Tuning a nanobody against the protein O13800

The starting design is a nanobody that lays its CDR2 loop and adjoining framework along a strand of the target, UniProt O13800, while CDR3 meets a nearby helix.

Target sequence: MNQVTQFSGNSANLMLYWILKSYYSRFDRIMWIDTLGTFNPAALPLPCLEKTMLVRSFDAQGLKDAVDELESNLKSSEDQAYALCIDSFSNPIGLLMAQGNISFAHAFMMTLGRKCRILTRKFRLAVYLSTSLVYIKQLHLSKPALGNSWPFCLDHSYILEDQQHNKCLVHCNQSRKDLLGCSQLFLLLKGSFTHEYLTIDFYNGTPVSVSSKLHVSPSLYHSSTLNSPS

Starting design: DVQLVESGGGLVQPGGSLRLSCAASGRTFSSYAVGWFRQAPGKEREFIGAISGSGGSTYYAVSEKGRFTISRDNSKNTLYLQMNSLRPEDTAVYYCAAKEYFTRVSYSDYDYWGQGTLVTVSS

Residues are numbered sequentially along each chain. Binder T58 and Y60 pair backbones with target R56 and L54, and binder Y59 and V62 rest on largely hydrophobic patches. All structures and binding outcomes here are computed, not measured. Each mutant is built from and compared with the best design so far, the reference.

Binder T103 grazes target E69 and S72, while binder R104 makes a backbone hydrogen bond to target E69 and lies against N73. Does T103R+R104A reduce affinity?

Prediction: No, affinity seems steady, and the reference stands. Both new residues merely brush target E69 and S72, suggesting that arginine at 104 is dispensable.

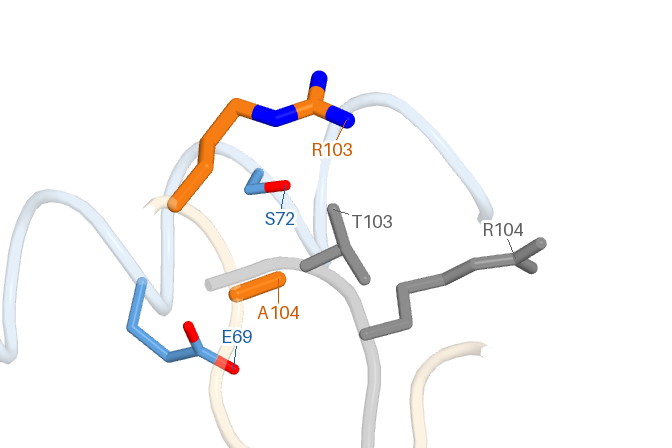
T103R+R104A beside target E69 and S72, with old side chains gray, new ones orange and target residues blue. Here and below, any dashes link polar atoms that lie close in one sampled model; the text counts only contacts that most of the models share.

Binder Y59 contacts target M53, V55 and E69; binder V62, target L49, T52 and L54; and binder R104, target E69 and N73. How does Y59F+V62I+R104A affect affinity?

Prediction: No discernible effect is expected, so the reference stays. The pose shifts, putting F59 on target R29, T52 and M53, I62 on target S72, and A104 faintly against target L54. Even conservative edits can accompany a different docking.

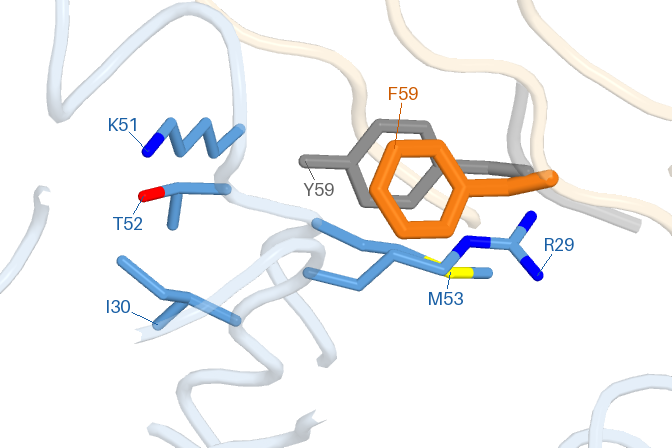
Y59F with target R29, T52 and M53.

Binder T58 pairs backbones with target R56, and binder R104 meets target E69 and N73. What would happen to binding with T58Y+R104A?

Prediction: It would likely improve slightly, and this becomes the reference. Y58 keeps the pairing and leans on target F58, while A104 skims target E69. Binder S54 and S57 gain hydrogen bonds to target D65 and G62. Aromatic packing may help, but neither edit is tested alone.

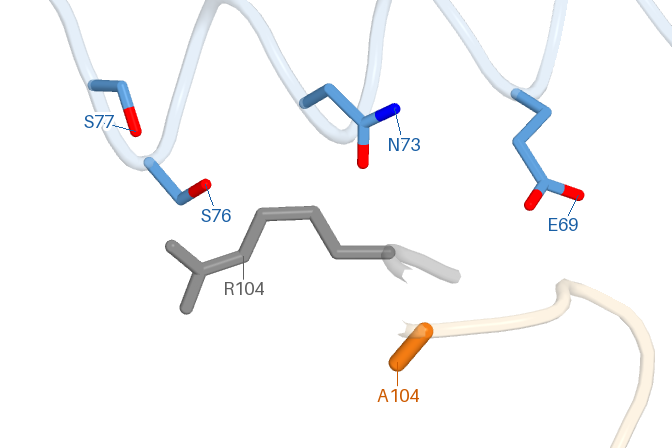
R104A near target E69 and N73.

Binder Y58 engages target R56 and F58, binder V105 grazes target M53, and binder S108 has no lasting contact. Is Y58T+V105I+S108E worth pursuing for binding?

Prediction: No, modelled binding is probably worse, and the edits are dropped. I105 settles against target M53, but T58 retains only the backbone pairing, and binder S63 leaves target E50. Those losses may outweigh the gain.

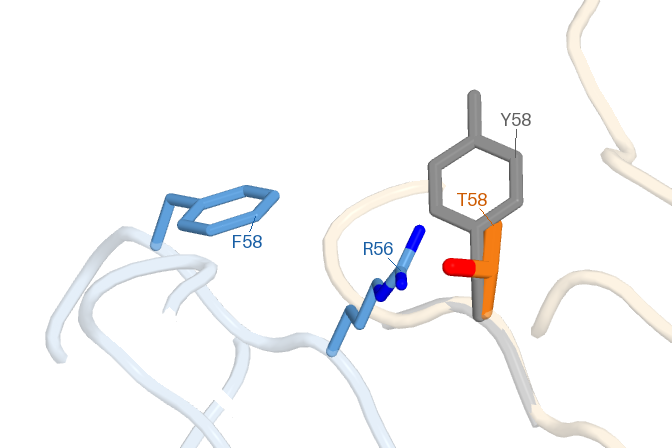
Y58T beside target R56 and F58.

Binder S54 hydrogen-bonds to target D65, and binder Y58 meets target R56 and F58. Does S54R+Y58D reduce affinity?

Prediction: Yes, affinity seems to decrease, so the reference holds. R54 forms a salt bridge with target D65, and D58 with target R56, while binder Y60 loses its packing there. The contacts do not readily explain the decline, though exposed charge pairs often fail to repay the cost of shedding water.

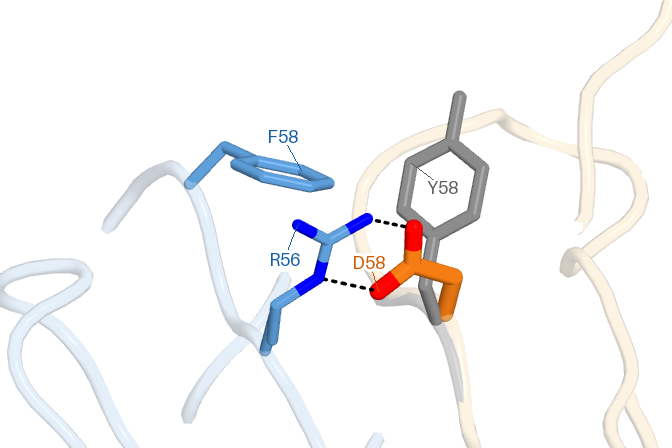
Y58D beside target R56 and F58.

Binder Y58 touches target R56 and F58, binder V62 sits among target L49, T52 and L54, and binder K65 now rests on target L49. What does Y58T+V62I+K65W do to affinity?

Prediction: Computed affinity decreases, and the mutant is set aside. T58 loses target F58, I62 trades target T52 for F39, and W65 lies on target P41. Any of the three edits could be responsible.

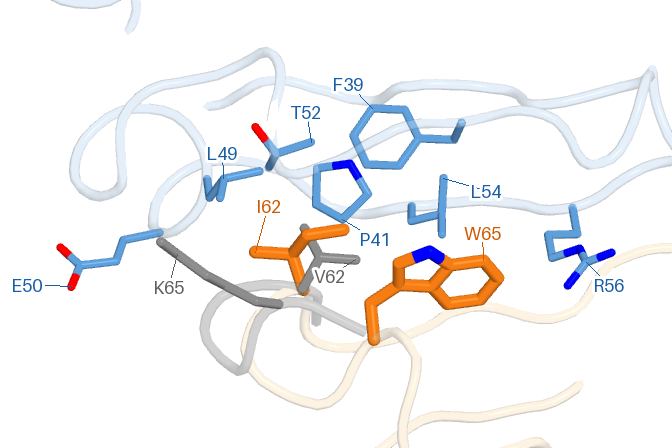
V62I+K65W with target F39, P41, L49, T52 and L54.

Suppose V62L alone replaces the binder valine that touches target L49, T52 and L54. What would happen to binding?

Prediction: It would likely improve, and V62L joins the reference. Leucine keeps all three contacts and adds target F39. Being longer and branched farther from the backbone, it probably fills this hydrophobic patch more completely, reaching target F39 without giving up T52 as the preceding isoleucine mutant does.

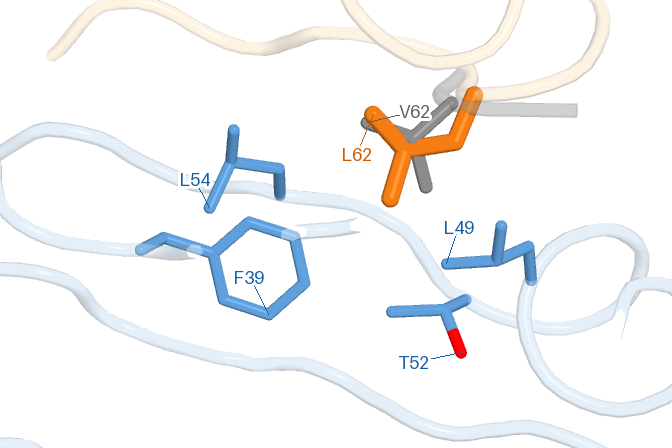
V62L among target F39, L49, T52 and L54.

Binder V105 only brushes target M53. Is V105L worth pursuing?

Prediction: Not for binding, which is modelled as about unchanged, so valine stays. L105 sits against target M53 and binder A104 gains contacts, but binder Y59 loses target E69. The changes may cancel.

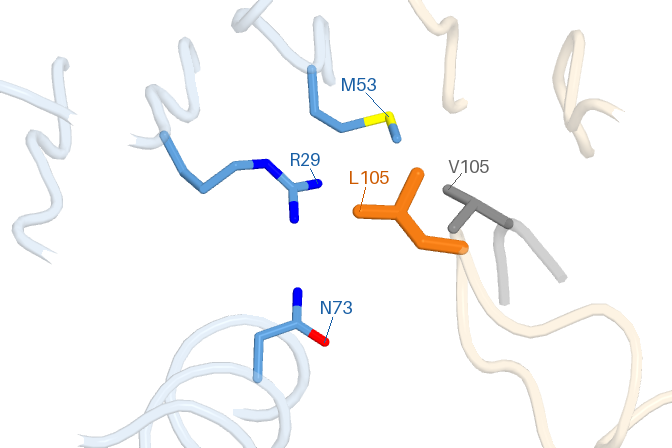
V105L near target R29, M53 and N73.

Binder Y58 pairs with target R56, binder A61 grazes target M53, and binder L62 covers target F39, L49, T52 and L54. Does Y58T+A61T+L62V reduce affinity?

Prediction: Yes, affinity seems to fall sharply, and the reference is kept. The mutant cannot be placed reliably, so its contacts are unknown. Undoing the favorable leucine plausibly contributes, but the other edits may matter too.

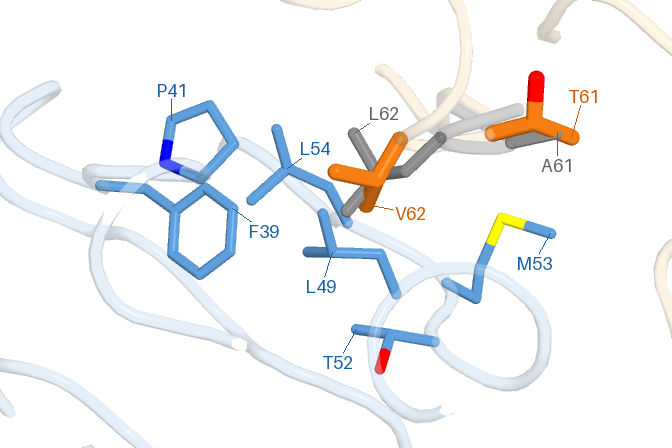
A61T+L62V with target F39, L49, M53 and L54.

Binder S52 and S106 lack stable contacts, while binder Y59 lies on target M53, V55 and E69. How does S52T+Y59F+S106Y affect affinity?

Prediction: Affinity is expected to decrease, so nothing carries forward. T52 skims target D65, F59 adds target A66, and Y106 hydrogen-bonds to the backbone of target I30 and M53. These added contacts leave the decline unexplained.

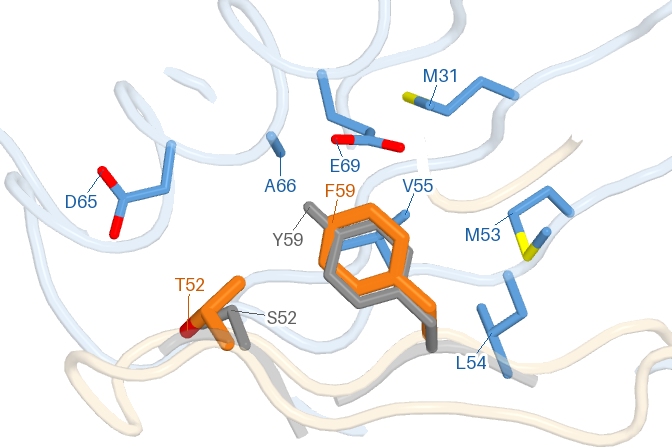
S52T+Y59F near target M53, V55, D65, A66 and E69.

Binder G56 makes only glancing contact with target R56, S57, F58 and G62. What would G56T do to binding?

Prediction: It would likely improve, and this mutant becomes the reference. T56 rests against target D59, while binder V105 and S106 gain hydrogen bonds to target E69 and N73, respectively. A small branched side chain may fill spare room and steady the loop.

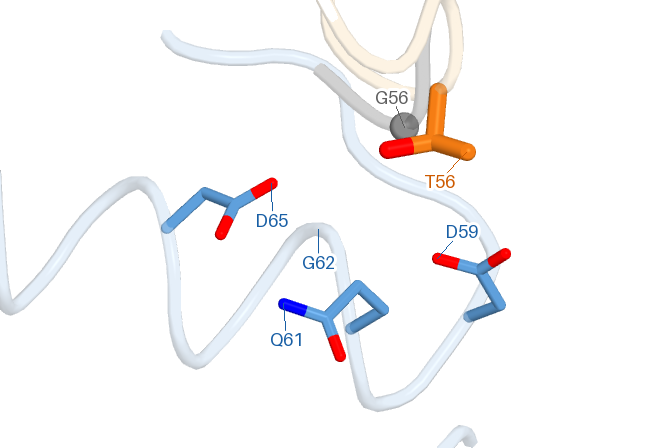
G56T near target D59, Q61, G62 and D65.

Binder Y59 contacts target M53, V55 and E69. Binder V105 and S106 both hydrogen-bond to target E69, and the serine also to target N73. Is Y59F+V105M+S106F worth pursuing?

Prediction: No, it is expected to bind far worse and is discarded. F59 keeps its partners, but M105 moves onto target R29 and M53, and F106 scarcely reaches target R29. Losing these CDR3 hydrogen bonds is a plausible cause, since phenylalanine has no hydroxyl to replace serine's, though no edit is isolated.

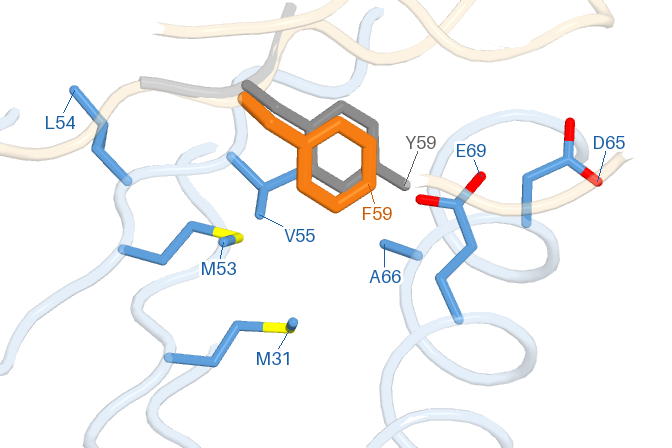
Y59F beside target M53, V55 and E69.

Binder T56 touches target D59, binder S57 hydrogen-bonds to target S57 and G62, and binder A104 grazes target E69 and S72. What is the effect of T56N+S57T+A104L?

Prediction: Modelled affinity decreases, leaving the reference in place. N56 makes only faint contact, and T57 loses the bond to target G62. Backbone bonds to target E69 pass from binder V105 and S106 to binder T103 and L104, perhaps a poorer seating of CDR3.

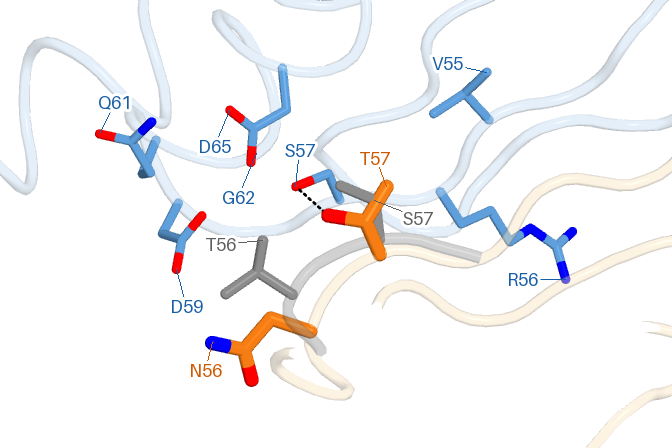
T56N+S57T near target S57, D59 and G62.

Binder T56 meets target D59, binder Y58 pairs with target R56, and binder L62 fills its patch while pairing backbones with target T52. What would happen with T56G+Y58T+L62F?

Prediction: Binding would probably weaken, so the reference remains. G56 loses target D59, T58 keeps its pairing, and F62 gains target P41 but abandons T52. Binder S106 also loses hydrogen bonds. Removing two individually favorable residues likely contributes.

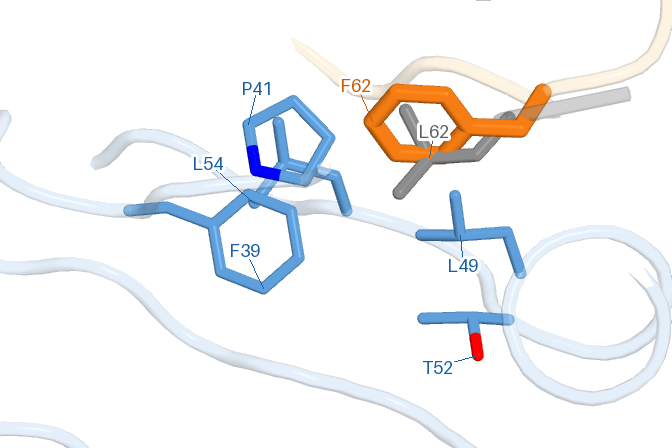
L62F among target F39, P41, L49, T52 and L54.

The best design overall carries G56T+T58Y+V62L+R104A. It is predicted to bind far better than the start, with moderate confidence in its interface.

Final design: DVQLVESGGGLVQPGGSLRLSCAASGRTFSSYAVGWFRQAPGKEREFIGAISGSGTSYYYALSEKGRFTISRDNSKNTLYLQMNSLRPEDTAVYYCAAKEYFTAVSYSDYDYWGQGTLVTVSS

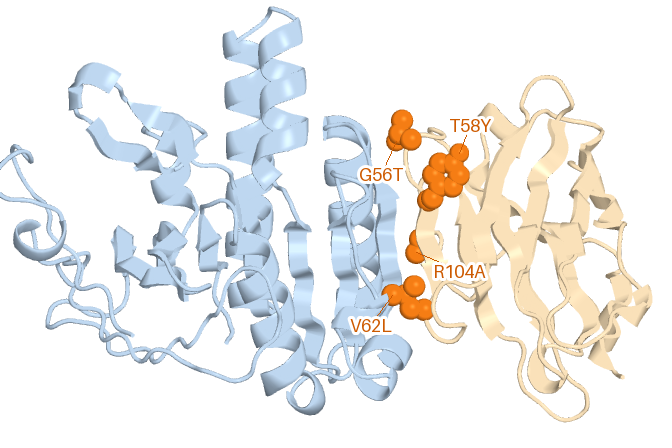
The final complex, with the target pale blue, the binder pale orange and the changed side chains as orange spheres.

The predictions favor a binder whose positions 58, 60 and 62 pair backbones with target R56, L54 and T52. The clearest side-chain preferences are leucine at binder 62, spanning target F39, L49, T52 and L54, and threonine at binder 56, against target D59. Combined edits give weaker support to tyrosines at binder 58 and 59 and small, hydrogen-bonding serines at 57 and 106, while alanine suffices at 104.

They disfavor the combinations that add charges at binder 54 and 58, put an aromatic ring at 62 or 106, or remove the tyrosine at 58. On this surface, extra contacts alone do not ensure stronger predicted binding.